Q: The target is a bacterial phosphoesterase: MKIGILSDSHDHRENIRKAVDFFNTERVEQVIHAGDFVAPFVWDEFKKLKAPMVAVFGNNDGERMGLLNKFKSIYQAPLEREFGGKKFVILHEPHNLDSIIAGGLFDYVIYGHLHKIDVRRGKVTVINPGEVCGWFNGKNTVVTLETETNEVTVHEL

The starting design is an 87-residue minibinder: SEEEEYRVSMEARDNLVKFMEKYKGNDDEEEVRREYRKEVKKAPRKLRRLMRYFYSEFYHNAKFQGGLDKVIKVFRDMVEHLKKALQ

Modelled complex:
């Protein structure tokens, strides 16, 4: 299963549009957003995704009712899901990250918040896709994951 | 309306940035917080919730994202981006 992963888009409409276009071109089958959208109006860009998106709220997502009304599949972290026969846990803030990894209950741990790319392969694969917005680190990225091969690729937008 | 959501988000951030640029030399965080609460009360009611959210996240980000000056610049860039969308 080919999965698109992004985080920390922070109202950057142009970079969100680039991410959406990229995921559509790559024909990802599922999108995961690890939080920090921030305003509900970015739905205008995200609604152009061809694949379904599941998300968690980030620490900057203060318009929770507005976001929920637009996105519908946005939840309080931690969020556990199964995609392509693999077990995922989705965080925003990396609370208890080392303990979650050591527990070995998930195939993939996805998180955001730090705006830093983190890809660690192992029995548990850890993914922070970096930031879509590019404002904090000057580098805007997304990730694609193939669950059948465990191939994780970072894409600069 | 979607245009209203843009204006609310842009204005709440703009108010915070202007406040922080005015108070950036003040090391008394409790005084700055008290003065910001006054700014929130002066603002239109529709902005107040976002102004409070952005304030708390501003200092959170400053602690691990390179200090107050960097976060002021980032929020200013966010405001400029949103202003272009309204033009």
């Amino acid at each position: 299963m080919k999965i698109g992963i992004l985080s920390d888009s922070h109202d950057h409409r142009e970079n969100i549009r680039k991410a959406v276009d990229f995921f559509n071109t790559e024909r990802v089958e599922q999108v995961i957003h690890a939080g920090d959208f921030v305003a509900p109006f970015v739905w205008d860009e995200f609604k152009k995704l061809k694949a379904p998106m599941v998300a968690v709220f980030g620490n900057n997502d203060g318009e929770r009712m507005g976001l929920l009304n637009k996105f519908k599949s946005i939840y309080q972290a931690p969020l556990e899901r199964e995609f392509g026969g693999k077990k995922f846990v989705i965080l925003h803030e990396p609370h208890n990250l080392d303990s979650i990894i050591a527990g070995g209950l998930f195939d993939y741990v996805i998180y955001g918040h730090l705006h830093k790319i983190d890809v660690r392969r192992g029995k548990v694969t850890v993914i922070n896709p970096g930031e879509v917005c590019g404002w904090f680190n000057g580098k805007n990225t997304v990730v694609t994951l193939e669950t059948e091969t465990n191939e994780v690729t970072v894409h600069e937008l | 309306s979607e245009e209203e959501e843009y204006r609310v988000s842009m204005e709440a951030r703009d108010n915070l940035v202007k406040f922080m640029e005015k108070y950036k030399g003040n090391d008394d965080e409790e005084e700055v917080r008290r003065e910001y609460r006054k700014e929130v009360k002066k603002a239109p009611r529709k902005l107040r919730r976002l102004m409070r959210y952005f304030y708390s996240e501003f200092y959170h980000n400053a602690k691990f994202q390179g200090g107050l000056d960097k976060v002021i610049k980032v929020f200013r860039d966010m405001v400029e981006h949103l202003k272009k969308a309204l033009q």

How does it sit?

A: All structures and binding effects here are model predictions, not laboratory measurements. The binder's first helix lies against target Asp11, Arg13 and Phe41. Its third runs along target Asn59, Asn60, Gly62, Glu63 and His113, and its fourth covers target Trp135 and Phe136. This design is our first reference, and any variant predicted to improve on the reference replaces it.

Q: If I introduce R13L and L50F into the binder, does binding go down?

A: Yes, it is predicted to drop, and no reliable pose emerges. Binder Arg13, in the first helix, had a salt bridge to target Asp11, while Leu50, in the third, rested on target Glu63. Either the lost charge or the added bulk could be responsible.

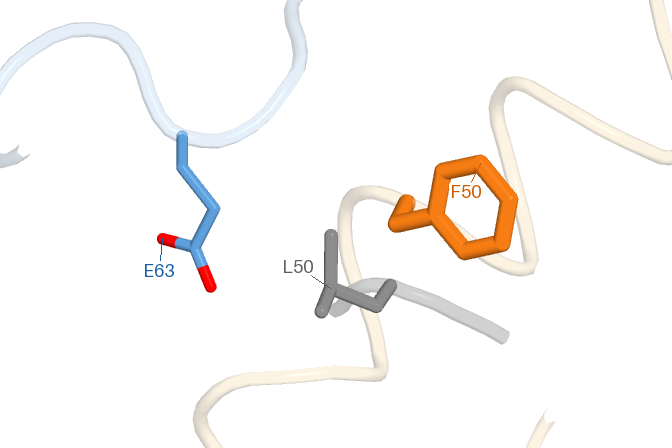
L50F overlaid on the earlier pose near target Glu63, with the old side chain gray, the new one orange and target residues blue. Throughout, dashed lines are the polar contacts of just the one model drawn; a bond that most other predictions lack is treated as absent in the text.

Q: What are E2L and H81K likely to do to binding?

A: Likely diminish it, with the placement again uncertain. Binder Glu2, in the first helix, sat near the like-charged target Asp44. His81, in the fourth, touched target His12 and Trp135 and hydrogen-bonded to target Arg13's backbone. Lysine lacks that flat ring, but the two changes can't be separated.

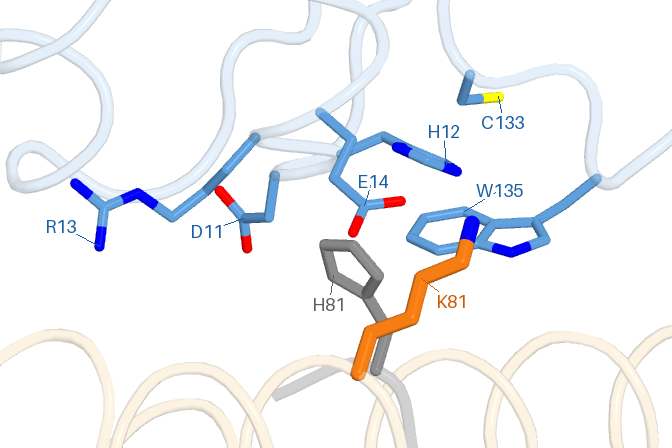
H81K overlaid on the earlier pose near target His12, Arg13 and Trp135.

Q: Tell me plainly whether Y6D with H81I helps or harms binding.

A: Harms, by prediction, leaving no dependable pose. Binder Tyr6, in the first helix, lay against target Arg13 and Phe41 and hydrogen-bonded to that arginine. Aspartate has less reach, and isoleucine lacks His81's polar ring. Either might be the cause.

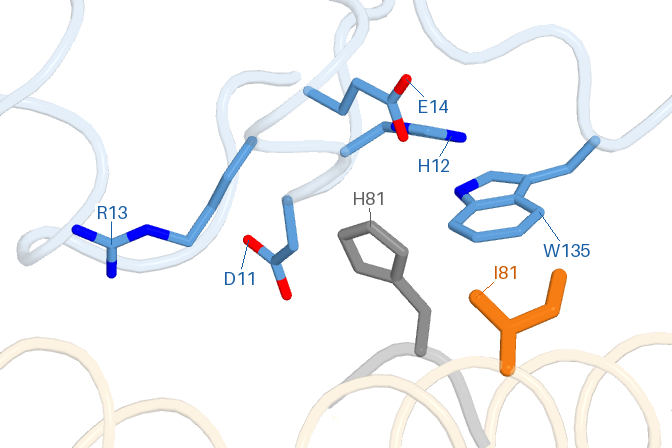
H81I near target His12, Arg13 and Trp135.

Q: Would the Q65M variant be a stronger or a weaker candidate?

A: Weaker, it seems, as the model can't place it confidently. Binder Gln65, in the loop after the third helix, leaned on target Phe136. Methionine could do that too, so the glutamine's polar amide may matter.

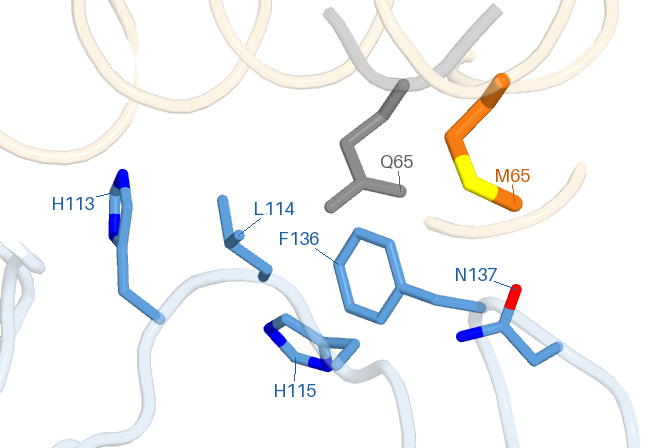
Q65M near target His113, His115 and Phe136.

Q: If I introduce S9H and D77N, does binding go down?

A: No, it is predicted to go up. In the first helix, binder Ser9 only grazed the target, whereas His9 reaches target Ala39 and Phe41 and hydrogen-bonds to target Glu63. Position 77, in the fourth helix, just brushes target Trp135 either way. The histidine looks the likelier contributor, though it isn't isolated. Both changes enter the reference.

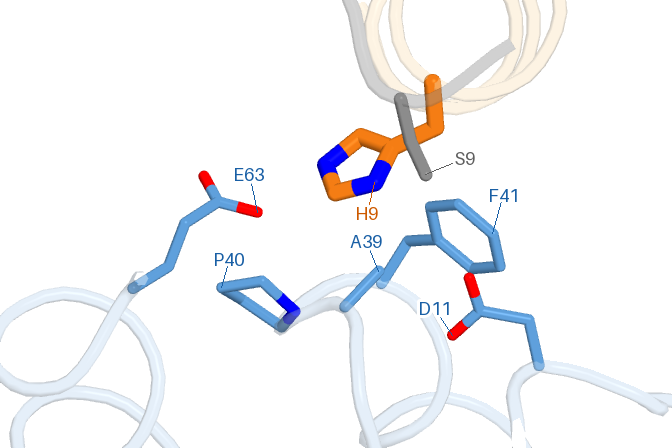
S9H near target Ala39, Phe41 and Glu63.

Q: What's Y6W likely to do to binding?

A: Likely diminish it. Tryptophan touches target Arg13 and Phe41 as tyrosine did, but neighbouring binder Glu5 loses its hydrogen bond to Phe41's backbone. The bigger ring may nudge the helix out of position.

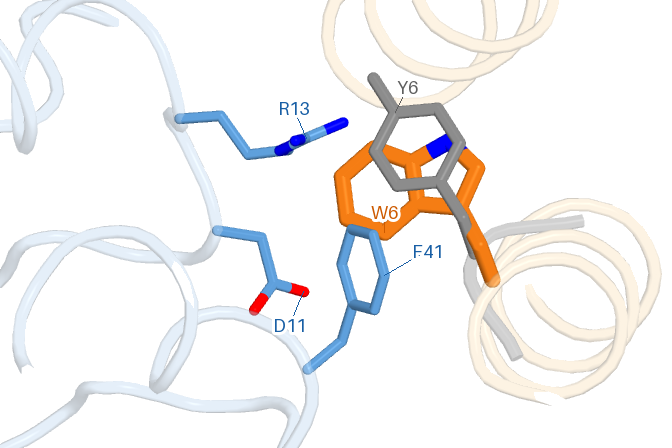
Y6W near target Asp11, Arg13 and Phe41.

Q: Do N61L and V74M together help or harm?

A: They harm predicted binding. In the binder's third helix, Leu61 trades a hydrogen bond to target Asn60 for contact with target Phe136. In the fourth, Met74 covers target Trp135 and Phe136 as valine did. Some contacts appear elsewhere, but the third helix loses others with target Asn59, Gly62 and His113. Extra hydrophobic bulk may unsettle it, though neither change is singled out.

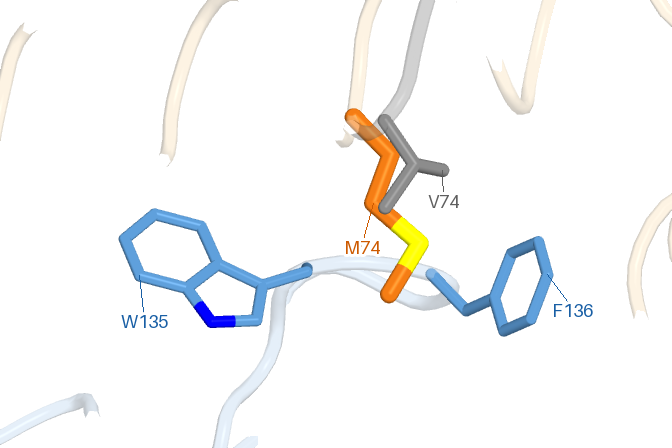
V74M near target Trp135 and Phe136.

Q: Would E5Q make a stronger or a weaker candidate?

A: Weaker, the predictions suggest. Binder Gln5 keeps glutamate's contact with target Phe41 and the hydrogen bond to its backbone. The main chemical difference is the lost negative charge, but the contacts don't explain the decline.

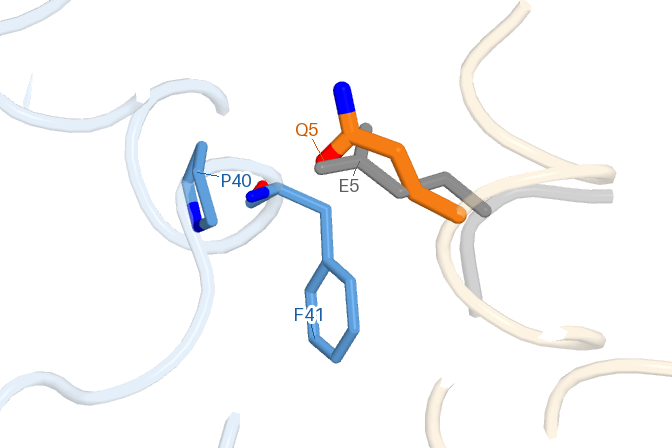
E5Q near target Pro40 and Phe41.

Q: If I introduce F64Y and Q65I, does binding go down?

A: Yes, the modelled binding drops. Binder Tyr64, in the third helix, meets target His113 as phenylalanine did. Ile65 still touches target His115 and Phe136, but lacks the hydrogen bond that Gln65 makes to His113's backbone in this reference. Together with the methionine round, that suggests the amide is useful, although F64Y may contribute.

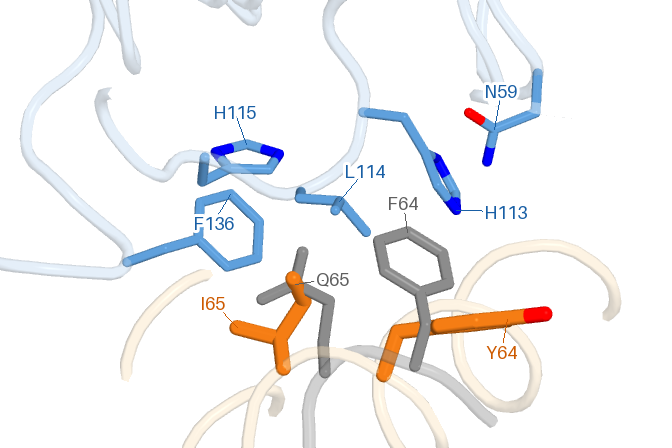
Q65I and F64Y near target His113, His115 and Phe136.

Q: What's E2T likely to do?

A: Likely enhance binding. Binder Glu2 had a salt bridge to target Arg13 in this reference, but also pressed against the negative target Asp44. Small, neutral threonine only skims target Phe41 and Asp44. Relieving the repulsion probably outweighs losing the bridge. Thr2 joins the reference.

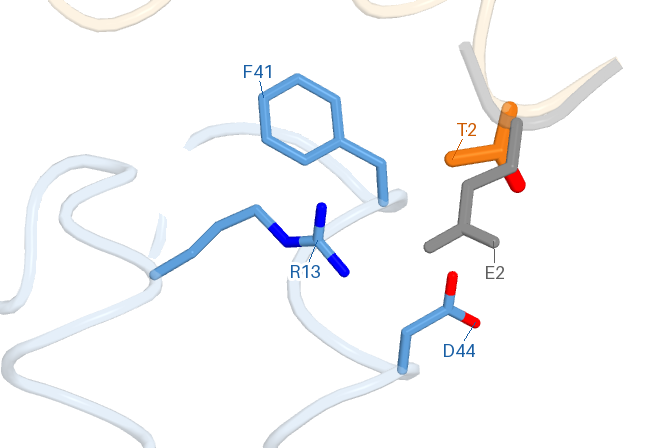
E2T near target Arg13, Phe41 and Asp44.

Q: Plainly, does Y53M help or harm?

A: Neither, really, in the predictions. Binder Met53, in the third helix, lies on target Gly62 and Glu63 as tyrosine did, without the hydrogen bond to Gly62's backbone. Covering this patch may matter more than that bond. The reference keeps Tyr53.

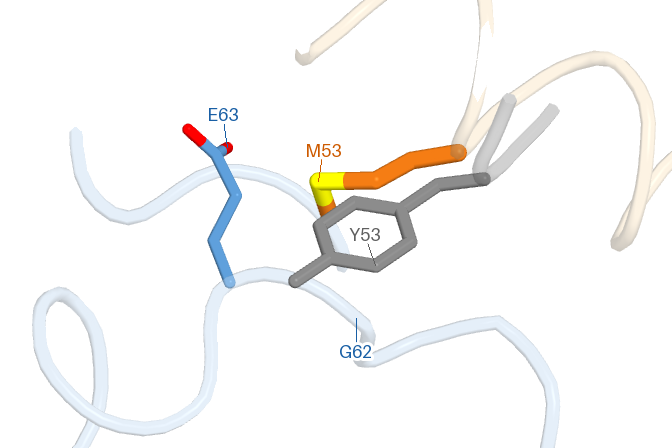
Y53M near target Gly62 and Glu63.

Q: Would the H9L variant be stronger or weaker?

A: Much weaker by prediction, with no trustworthy pose. Binder His9 both fitted against target Ala39 and Phe41 and hydrogen-bonded to target Glu63. Leucine is branched and offers the carboxylate no partner, so the site seems to need more than hydrophobic filling.

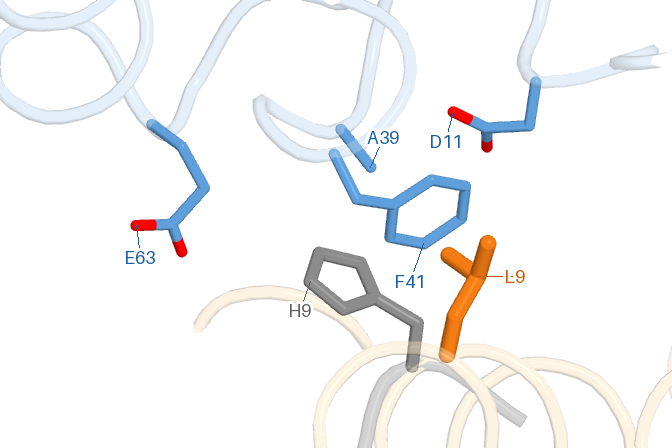
H9L near target Ala39, Phe41 and Glu63.

Q: If I introduce Y6E, does binding go down?

A: No, it is expected to rise. Binder Glu6 replaces tyrosine's hydrogen bond to target Arg13 with a salt bridge and still touches target Phe41. Charge pairing seems to suit this spot better than a large ring. The earlier aspartate was also acidic, but it was shorter and came with H81I. Glu6 is carried into the reference.

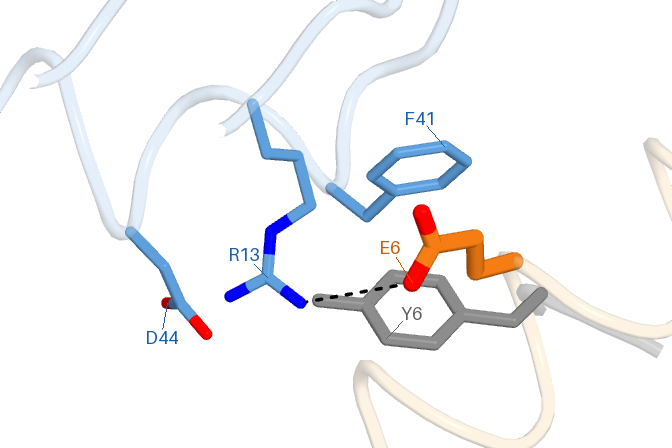
Y6E near target Arg13, Phe41 and Asp44.

Q: What's L50Y likely to do?

A: Likely diminish binding sharply. Binder Tyr50 keeps leucine's contact with target Glu63 and adds a hydrogen bond to it, but binder His60 loses its bond to target Glu93. An aromatic ring may be too bulky here and shift the third helix, which would also fit the round containing L50F.

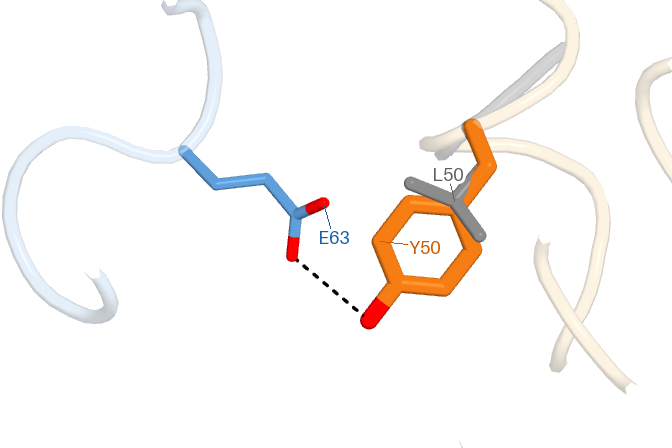
L50Y near target Glu63.

Q: Does G25D help or harm?

A: It harms, according to the model. This binder loop position has no consistent target contact before or after, though binder Thr2 loses touch with target Phe41. The loop may need glycine's flexibility, but the contacts offer no direct explanation.

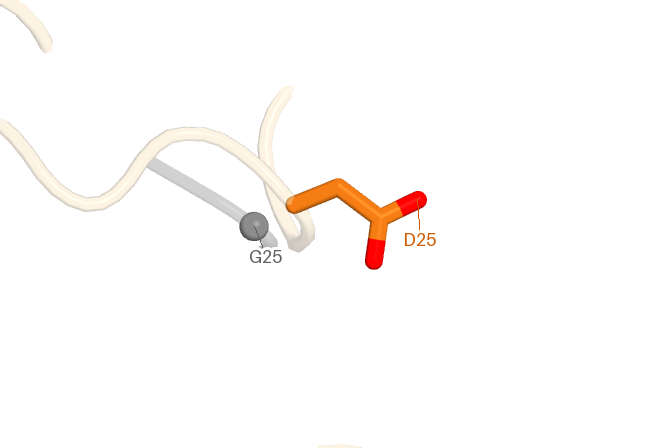
G25D, with no target residue close enough to be drawn.

Q: Would H81Y be a stronger or a weaker candidate?

A: Weaker, going by the predictions. Binder His81 rests on target Trp135 in this reference. Tyrosine keeps that contact, reaches target His12 and hydrogen-bonds to target Glu14's backbone. The decline is unexplained by these contacts, and shows that adding more need not improve a design.

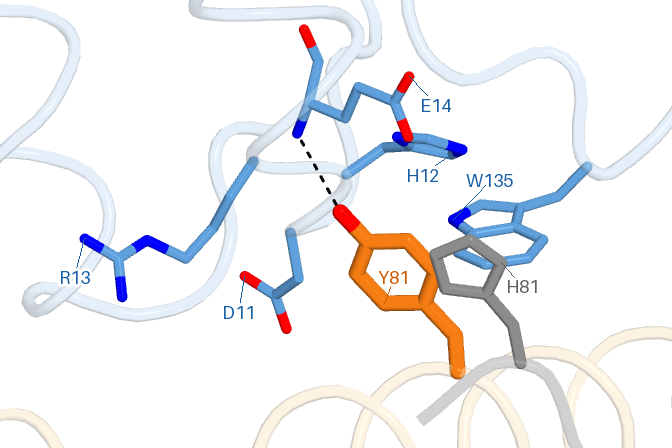
H81Y near target His12, Glu14 and Trp135.

Q: Which design comes out best overall?

A: The one carrying E2T, Y6E, S9H and D77N. It is predicted to be far better than the start, with a confidently modelled interface.

Its sequence is: STEEEERVHMEARDNLVKFMEKYKGNDDEEEVRREYRKEVKKAPRKLRRLMRYFYSEFYHNAKFQGGLDKVIKVFRNMVEHLKKALQ

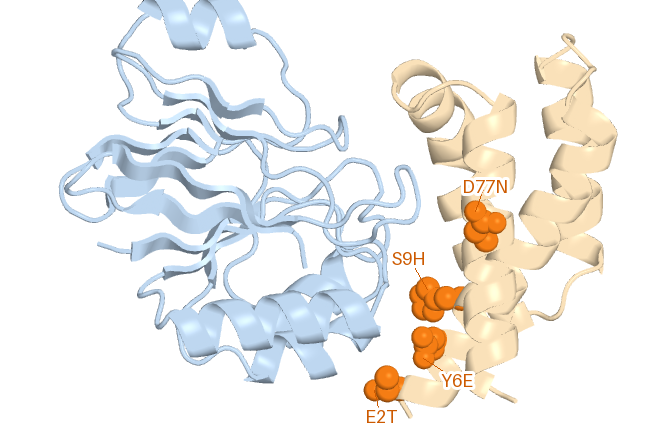
The final complex, with the target pale blue, the binder pale orange and side chains that differ from the start as orange spheres.

Q: So what does this target want from a binder?

A: The predictions favor a first helix that surrounds target Phe41 and matches the nearby charges. That means small, neutral Thr2 beside target Asp44, Glu5 against Phe41, Glu6 paired with target Arg13, and a polar ring, His9, reaching target Glu63. Binder Arg13 pairs with target Asp11, though it is never changed alone.

Along the third helix and the loop after it, they favor compact Leu50, tyrosine or methionine at 53, and Gln65's amide at target His113's backbone. Binder Glu57, His60, Asn61 and Phe64 line target Asn59, Asn60, Glu93 and His113. In the fourth helix, binder Lys70, Val74, Met78 and His81 cover target Trp135 and Phe136, and no replacement tried for His81 improves the design.

The predictions argue against an acid at binder position 2, glutamine at 5, tryptophan at 6, bulky rings at 50, nonpolar side chains at 9 or 65, and aspartate in place of Gly25.